# Editing an antibody Fv against ribosomal protein mL49

The target was large ribosomal subunit protein mL49 from Agaricomycetes.

Target sequence: MASPTTASIQPLKQLPYLIRRNANSNLPVYTDIRNAGTRHLLNVRNVEGDIDALARDISSSLFPANTSEATKMRIHTIRSRHLVIQGGRWKNEVMDWLQKRGF

Starting Fv, numbered sequentially along each chain: VH: QVQLQQSGPRLVRPSQTLSLTCAISGDSIRAIFKDWSWIRQSPSRGLEWLGRTYLKSSRRNDYAVSVKSRITVNPDTSRNQFTLQLNSVTPEDTALYYCARDVVIDVDGDLEREHYWGQGTLVTVSS VL: QSALTQPASVSGSPGQSITISCTGTSSDVEYLYFVNWYQQHPDKAPKVLLYEDNKRPSGVSSRFSGSKSGNTASLTISGLQAEDQADYHCSSDLPNNKEVFGGGTKLTVL

Modelled complex:
Amino acid sequence: MASPTTASIQPLKQLPYLIRRNANSNLPVYTDIRNAGTRHLLNVRNVEGDIDALARDISSSLFPANTSEATKMRIHTIRSRHLVIQGGRWKNEVMDWLQKRGF
Amino acid sequence: QVQLQQSGPRLVRPSQTLSLTCAISGDSIRAIFKDWSWIRQSPSRGLEWLGRTYLKSSRRNDYAVSVKSRITVNPDTSRNQFTLQLNSVTPEDTALYYCARDVVIDVDGDLEREHYWGQGTLVTVSS
Amino acid sequence: QSALTQPASVSGSPGQSITISCTGTSSDVEYLYFVNWYQQHPDKAPKVLLYEDNKRPSGVSSRFSGSKSGNTASLTISGLQAEDQADYHCSSDLPNNKEVFGGGTKLTVL
């Protein structure tokens, strides 16, 4: 579990995962729409390093613990390279979260 | 060039353990972001992914649900190889077994998928 | 049977286009996430034709194209040639780092 108040233990840019920007210099965060528009999946693609740590960090800190967003969010990994987030239309929130961590 | 060379017995009796080895040349089992997999193929079931081992921040293994209770994939860093162990085999485990390496590489700023497969090992399970 | 259903065989004449389908058929395959296609000639290991639904590796002809709609993916081969005669397999990546293959399709070029 990542803590923003423990920077002296681990510098912000020394995370156990890395997300590289795509050829257009954008974060590789894509919306994937299923079931004729009624199911939205958010993909963070080509995660390097410990993708399970990324999943845990997003799960614990994207939204406050007692919000409906936090309780609806589901995260899966594909080939330990892609993170799939379900439960809401949160592309901007995830992009923001990554940028704040230096990605 | 990357080559995957398979070895192991071609006949195994029911209830025994099937063990196969995939030796790697031109690459390293310690390389990060590469998947080292076992896949099998039979006339009745086609291709079937069995499991993989890979190194991210730590060594990880993923296994197909159908064999999870019987399978182990072991890297051997000192010999630059990885093995498949499948316990308690039955004739339904008769198949052509492949090892494979799957990686995403950076080609001039684009990410591309690169696969190498071993030559295949036909394993027969019978009394 | 396989968690992904493919037709057992398809055939076509040189110059035609053919399409091979791949459909999720079990409760464990609710969605196709990333579909891959493999070509396999006799006595050889499979080789990747397409990955991530429709991306071609370097060296794969643009005659091969992929699409996905709902729980069905499709491989289309245009301008069919004699050397396209082979077995074709689909696979899908699944949640929790799993993978499943289809049963395979034998393509005959007549």
């Amino acid at each position: 579990m990542a803590s923003p108040t423990t920077a002296s233990i681990q510098p912000l840019k020394q995370l156990p995962y890395l997300i590289r920007r795509n050829a257009n210099s954008n974060l590789p965060v894509y919306t994937d729409i299923r079931n004729a528009g009624t199911r939205h999946l958010l993909n963070v693609r080509n995660v390097e390093g410990d993708i399970d740590a990324l999943a845990r960090d997003i799960s614990s800190s994207l939204f406050p613990a007692n919000t409906s967003e936090a309780t609806k969010m589901r995260i899966h990994t594909i080939r330990s390279r892609h993170l799939v987030i379900q439960g809401g239309r949160w592309k901007n929130e995830v992009m923001d979260w990554l940028q704040k961590r230096g990605f | 060039q990357v080559q995957l060379q398979q070895s192991g017995p071609r006949l195994v009796r029911p209830s025994q353990t099937l063990s196969l080895t995939c030796a790697i040349s031109g690459d390293s089992i310690r390389a990060i972001f590469k998947d080292w997999s076992w896949i099998r193929q039979s006339p009745s079931r086609g291709l079937e992914w069995l499991g993989r081992t890979y190194l991210k921040s730590s060594r990880r293994n993923d296994y197909a649900v159908s064999v999870k209770s019987r399978i182990t994939v072991n890297p051997d860093t000192s010999r630059n190889q990885f093995t498949l162990q499948l316990n308690s085999v039955t004739p339904e485990d008769t198949a052509l077994y492949y090892c494979a390496r799957d990686v995403v590489i950076d080609v001039d700023g684009d990410l591309e998928r690169e696969h190498y497969w071993g030559q295949g090992t036909l394993v027969t399970v019978s009394s | 049977q396989s968690a992904l259903t493919q037709p057992a065989s398809v055939s076509g004449s040189p110059g035609q286009s053919i399409t091979i389908s791949c459909t999720g058929t079990s409760s464990d395959v609710e969605y196709l996430y990333f579909v891959n296609w493999y070509q396999q000639h006799p006595d050889k290991a499979p080789k990747v034709l397409l990955y991530e639904d429709n991306k071609r590796p370097s060296g794969v002809s643009s005659r091969f194209s992929g699409s996905k709609s709902g729980n069905t993916a499709s491989l289309t081969i245009s301008g069919l040639q004699a050397e396209d005669q082979a077995d074709y397999h689909c696979s899908s990546d699944l949640p929790n780092n799993k993978e499943v293959f289809g049963g395979g399709t034998k393509l005959t070029v007549l």

All structures and binding outcomes here were computed, and none was measured.

## Round 1: VH Arg52Lys and VL Glu99Asp

Both original residues met target Arg79: VH Arg52 lay against it despite their like charges, and VL Glu99 formed a salt bridge with it. Predicted binding after the two edits was reduced, and the starting design remained the template. The complex could not be modelled confidently. Both edits preserved charge, so side-chain reach or shape may have mattered, though neither was tested alone.

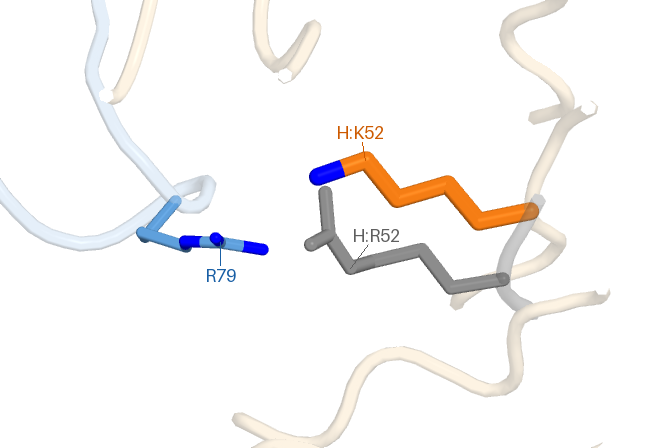
VH Arg52Lys near target Arg79, with the old side chain gray, the new one orange and the target blue. Here and below, any dashes link polar atoms that lie close in one sampled model; a bond that most other predictions lack is treated as absent in the text.

## Round 2: VH Ser58Arg

VH Ser58, in CDR-H2, had no steady contact with the target. With arginine there, interaction was predicted to be favored, and the variant became the template. VH Arg58 formed a salt bridge with target Asp50, while VH Val104 lost contact with target Arg81. The long, positive side chain probably helped by reaching an acidic patch that serine could not.

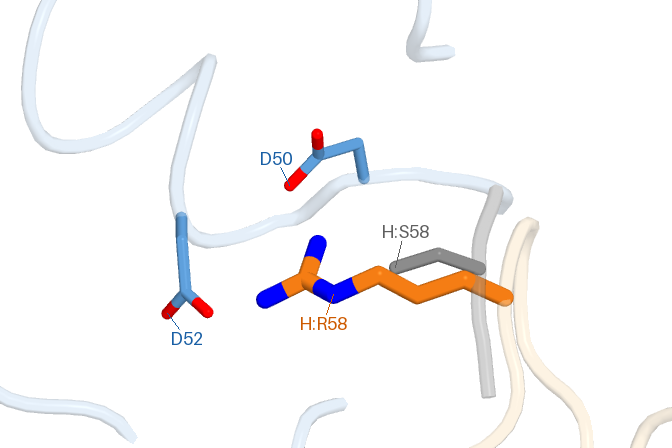
VH Ser58Arg with target Asp50 and Asp52.

## Round 3: VL Tyr33Gly

VL Tyr33, in CDR-L1, hydrogen-bonded to target His76 and rested against His76, Ile78 and Val84. Glycine appeared to leave predicted affinity lower, and the template was kept. No reliable pose emerged. Removing the ring presumably uncovered a partly hydrophobic strand surface and may have loosened the loop.

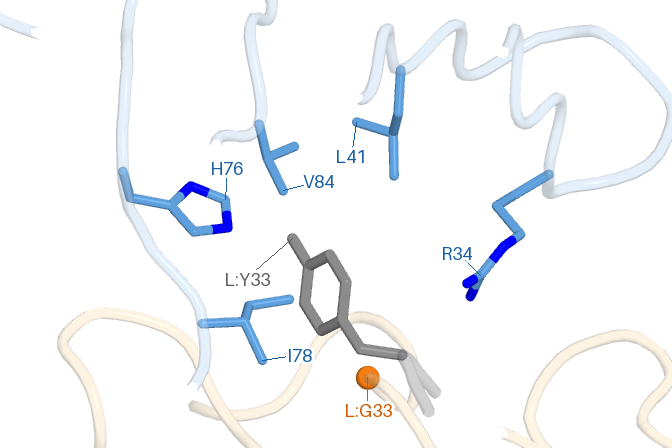
VL Tyr33Gly with target His76, Ile78 and Val84.

## Round 4: VL Tyr33Phe

The same tyrosine, lying over target His76, Ile78 and Val84, next became phenylalanine. The computed effect on binding was favorable, and the edit joined the template. The ring now touched target Asn43, Ile78 and His82, and VL Asn97 gained packing against target Thr77. Together with the glycine result, this suggested that the site rewarded the ring and did not need the hydroxyl.

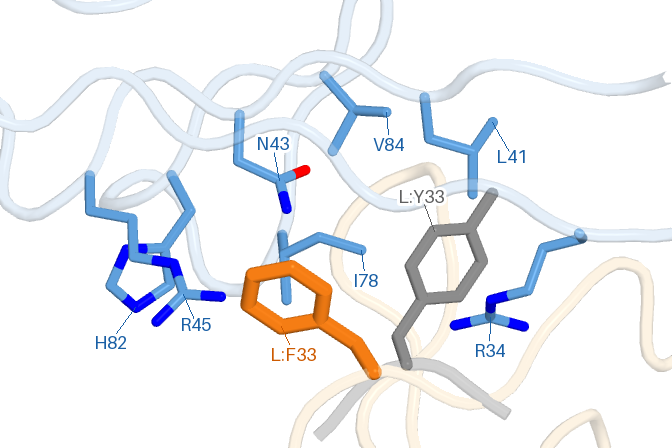
VL Tyr33Phe with target Asn43, Ile78, His82 and Val84.

## Round 5: VH Arg113Tyr

VH Arg113, in CDR-H3, sat near another positive charge, target Arg79. Modelled binding after the change to tyrosine was reduced, so arginine stayed. Tyrosine found no stable contact, and VL Asn97 lost its packing against target Thr77. Removing an apparent repulsion did not help, perhaps because the arginine supported the surrounding loops.

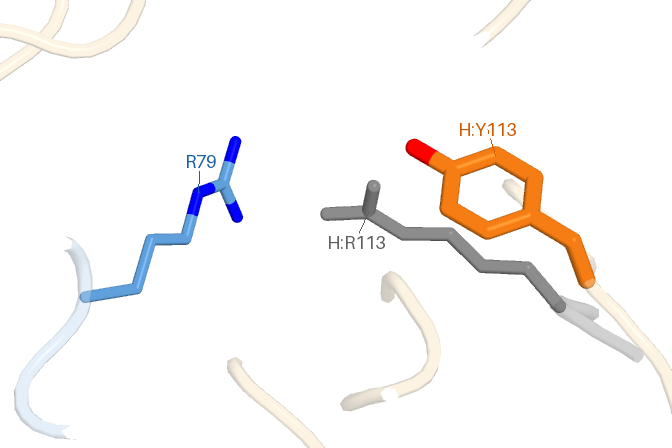
VH Arg113Tyr with target Arg79.

## Round 6: VH Arg58Ala

In the current template, VH Arg58 only grazed target Asp52. With alanine, interaction was predicted to be disfavored, and the edit was dropped. Alanine made no lasting contact, and VH Phe33 replaced VH Lys56 against target Glu48. Since arginine outperformed both serine and alanine, a positive charge near the acidic patch may have helped even without a fixed salt bridge.

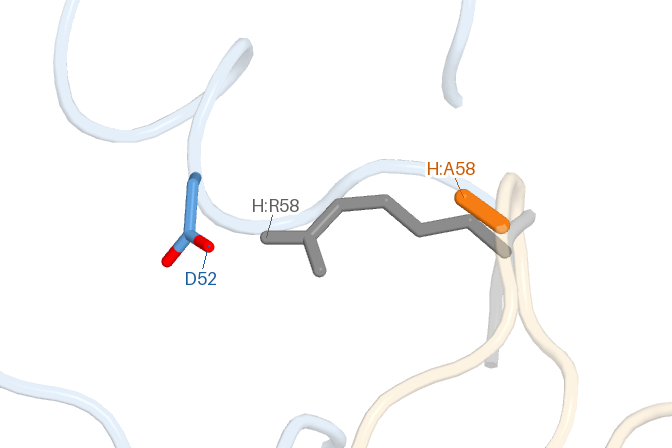
VH Arg58Ala with target Asp52.

## Round 7: VH Lys56Ala

VH Lys56, in CDR-H2, hydrogen-bonded to the backbone of target Val47 and Ser80 and lay along Glu48 and Gly49. Alanine seemed to leave computed affinity lower, and the template stood. These contacts vanished and others shifted: VH Phe33 met target Glu48 and Arg81, while VL Phe33 left target His82. Lysine had probably tied two target loops to the binder, a span beyond alanine's reach.

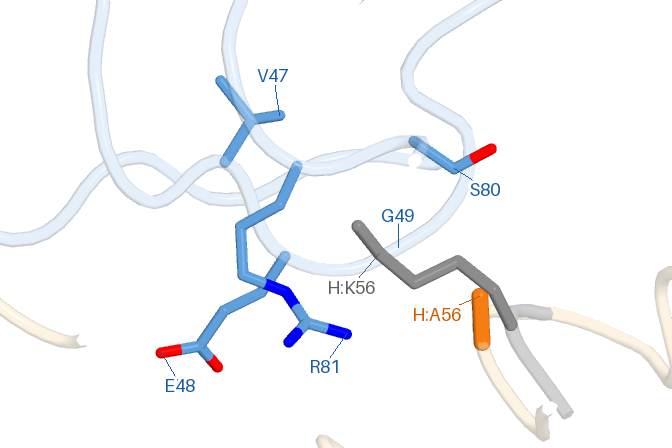
VH Lys56Ala with target Val47, Glu48, Gly49 and Ser80.

## Round 8: VH Arg60His

VH Arg60, also in CDR-H2, made a salt bridge with target Asp52 and a hydrogen bond to Ser80. The predicted effect of histidine was strongly detrimental, and it was not adopted. Histidine only brushed those partners, and VH Lys56 shifted its packing from target Glu48 and Gly49 to Ser80. Shorter and mostly uncharged, histidine likely could not sustain the ion pair.

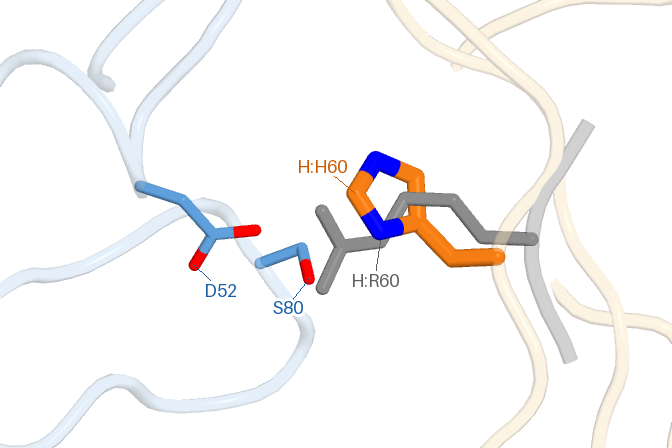
VH Arg60His with target Asp52 and Ser80.

## Round 9: VL Tyr31Trp

VL Tyr31, in CDR-L1, rested on target Leu41 and Val84. Predicted binding after the change to tryptophan was reduced, and tyrosine was retained. The larger ring touched target Arg34, Asn35, Arg39 and Leu41 but not Val84, and VL Phe33 lost target Asn43. Its bulk may have disturbed the fit of the loop.

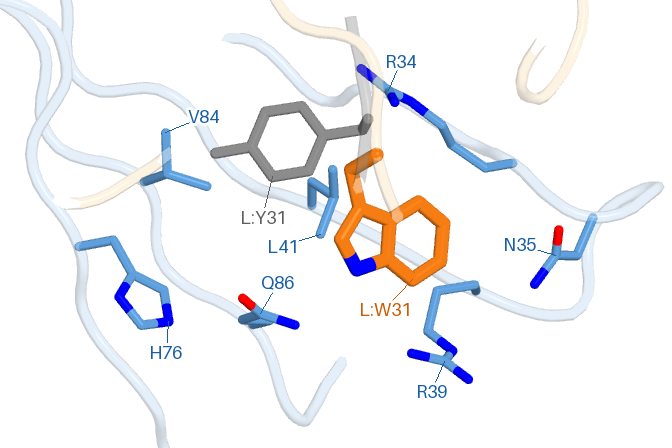
VL Tyr31Trp with target Arg34, Asn35, Arg39, Leu41 and Val84.

## Round 10: VH Arg60Tyr

VH Arg60, the partner of target Asp52 and Ser80, was changed to tyrosine. Interaction was disfavored in the prediction, leaving the template as it was. Tyrosine merely skimmed target Asp50, Asp52 and Ser80, and VH Asp35 lost its salt bridge with target Arg81. As with histidine, a ring seemed a poor substitute for a long, positive side chain.

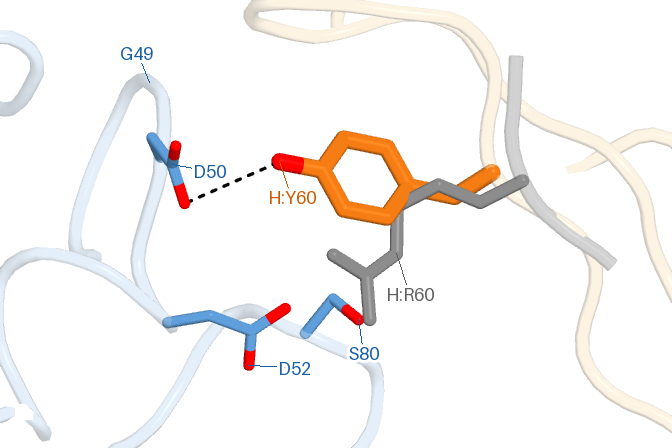
VH Arg60Tyr with target Asp50, Asp52 and Ser80.

## Round 11: VL Glu30Gly

VL Glu30, in CDR-L1, formed a salt bridge with target Arg39 and a hydrogen bond to Gln86. Glycine left expected affinity much lower and was not carried forward. The model gave no dependable pose. Loss of a charged anchor was a plausible cause, as was added loop flexibility.

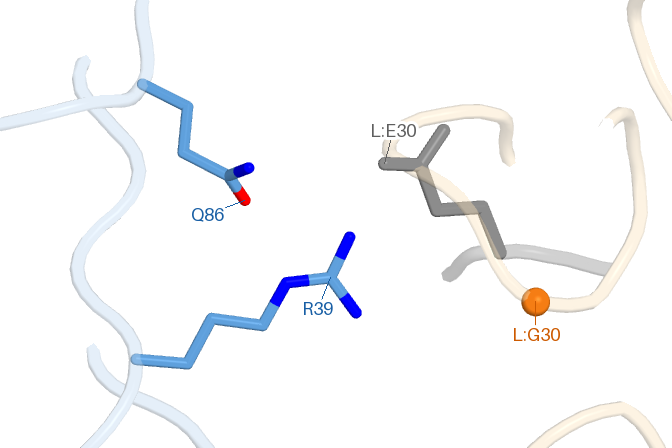
VL Glu30Gly with target Arg39 and Gln86.

## Round 12: VH Lys34Glu and VH Ser57Asp

VH Lys34, in CDR-H1, lightly touched target Arg81, and VH Ser57, in CDR-H2, sat against target Asp50. The computed effect of the pair was strongly favorable, and both entered the template.

VH Glu34 held no steady contact, and VH Asp57 only grazed target Gly49, Asp50, Ile51 and Ser80. Nearby, VH Ile32 settled against target Glu48, and VH Phe33 against target Asn46 and Val47. VH Tyr54 lost its hydrogen bond to target Ser80, and VH Lys56 released target Val47 and Glu48. Closer CDR-H1 packing or a better charge match near target Arg81 could explain the gain, but neither edit could be credited alone.

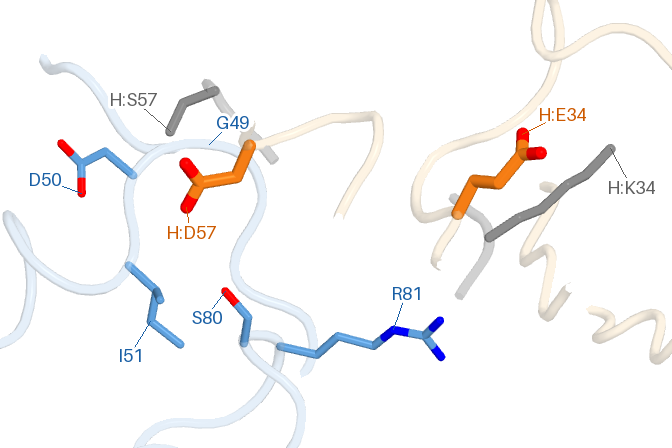
VH Lys34Glu and VH Ser57Asp with target Gly49, Asp50, Ile51, Ser80 and Arg81.

## Round 13: VH Arg113Gln and VL Leu32Lys

VH Arg113 now lay near target Arg79 and Arg81, while VL Leu32, in CDR-L1, made a backbone hydrogen bond to target Arg34. Modelled binding after these edits was reduced, and neither was kept. Glutamine scarcely reached target Arg81, and lysine preserved the backbone bond. The cost may have come from a new positive charge near target Arg34, from again removing VH Arg113, or from both.

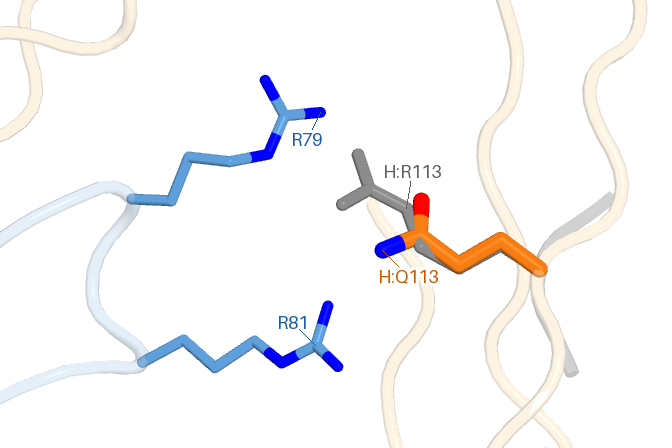
VH Arg113Gln with target Arg79 and Arg81.

## Round 14: VH Asp102Pro

VH Asp102, in CDR-H3, formed salt bridges with target Arg79 and Arg81. With proline, interaction was predicted to be disfavored, so aspartate stayed. Proline made only glancing contact with target Arg79, and target Arg81 traded its bridge with VH Asp35 for one with VL Glu52. The edit probably disrupted the acidic cluster that held both arginines.

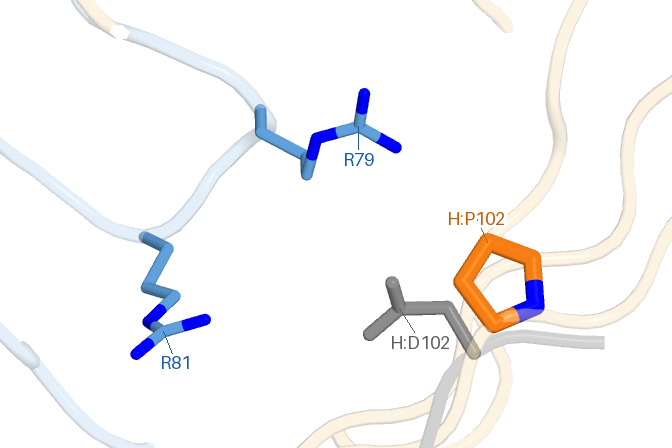
VH Asp102Pro with target Arg79 and Arg81.

## Round 15: VL Leu94Trp and VL Pro95Asp

In CDR-L3, VL Leu94 brushed target Thr77 and Ile78, and VL Pro95 leaned on target His76. The pair appeared to leave predicted affinity lower, and the template was unchanged. Both positions kept their contacts, and VH Arg59 even gained a salt bridge with target Asp50, so the contacts did not explain the result.

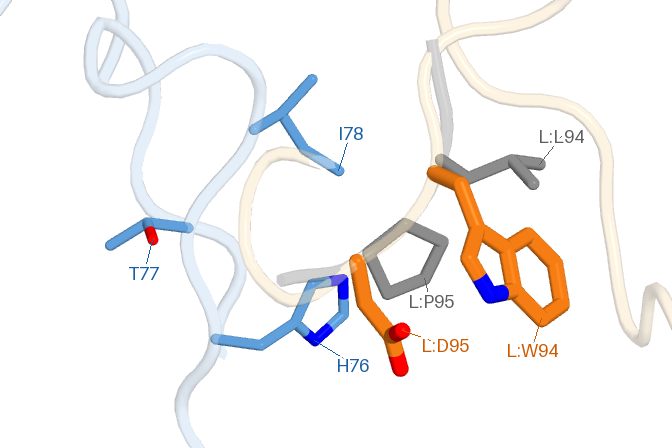
VL Leu94Trp and VL Pro95Asp with target His76, Thr77 and Ile78.

## Round 16: VH Tyr54Phe and VL Pro95Thr

VH Tyr54, in CDR-H2, lay against target Arg79 and Ser80, and VL Pro95 against target His76. The modelled effect on binding was detrimental, and both edits were discarded. Phenylalanine kept the same partners, threonine touched target His76 and Ile78, and VL Phe34 also reached that isoleucine. Proline's rigidity may have mattered here and in the previous round, but it was never replaced alone.

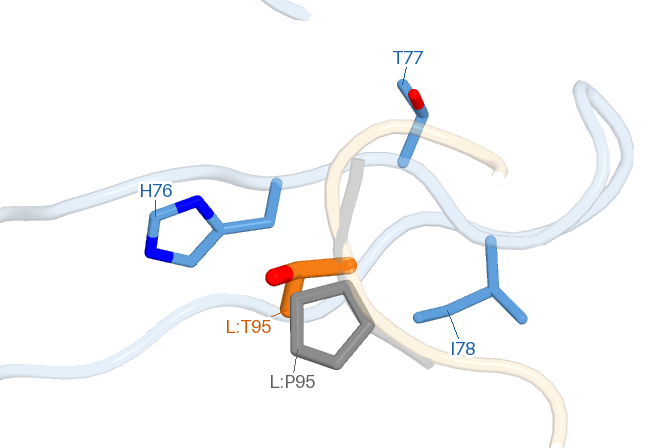
VL Pro95Thr with target His76, Thr77 and Ile78.

## Final design: VH Lys34Glu, Ser57Asp and Ser58Arg with VL Tyr33Phe

The template from round 12 was the best overall. It had a confidently modelled interface and was predicted to bind far better than the start.

Final sequence: VH: QVQLQQSGPRLVRPSQTLSLTCAISGDSIRAIFEDWSWIRQSPSRGLEWLGRTYLKDRRRNDYAVSVKSRITVNPDTSRNQFTLQLNSVTPEDTALYYCARDVVIDVDGDLEREHYWGQGTLVTVSS VL: QSALTQPASVSGSPGQSITISCTGTSSDVEYLFFVNWYQQHPDKAPKVLLYEDNKRPSGVSSRFSGSKSGNTASLTISGLQAEDQADYHCSSDLPNNKEVFGGGTKLTVL

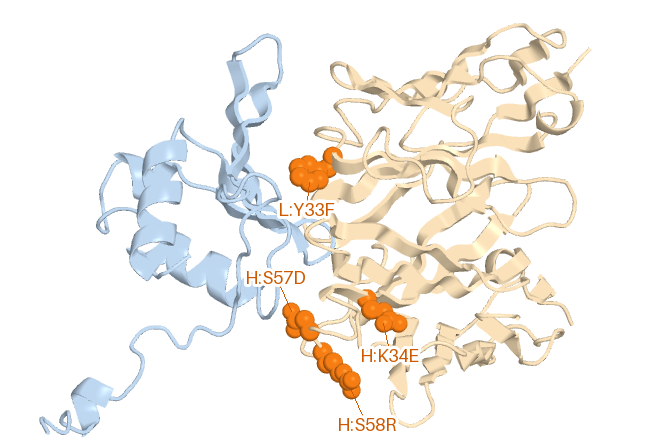
The final complex, with the target pale blue, the binder pale orange and the side chains that differ from the start as orange spheres.

## What the predictions favored

The predictions favored acidic side chains facing the target's arginines: VL Glu30 at target Arg39, and VH Asp102 at target Arg79 and Arg81. VH Asp35, VL Asp93 and VL Glu99 also bridged to target Arg79, though none was tested singly. Near target Asp50 and Asp52, arginine was preferred at VH 58 and VH 60, while lysine beat alanine at VH 56. The largest predicted gain came from acids at VH 34 and VH 57 together.

On the target's strands, around Leu41, Ile78 and Val84, the models preferred medium-sized aromatic rings: tyrosine at VL 31 and phenylalanine at VL 33. They disfavored enlarging the first ring, removing the second, or exchanging salt-bridging residues for neutral ones. Every variant that replaced VH Arg52 or VH Arg113 also fared worse, so nearness to a like charge was not by itself a good reason for an edit.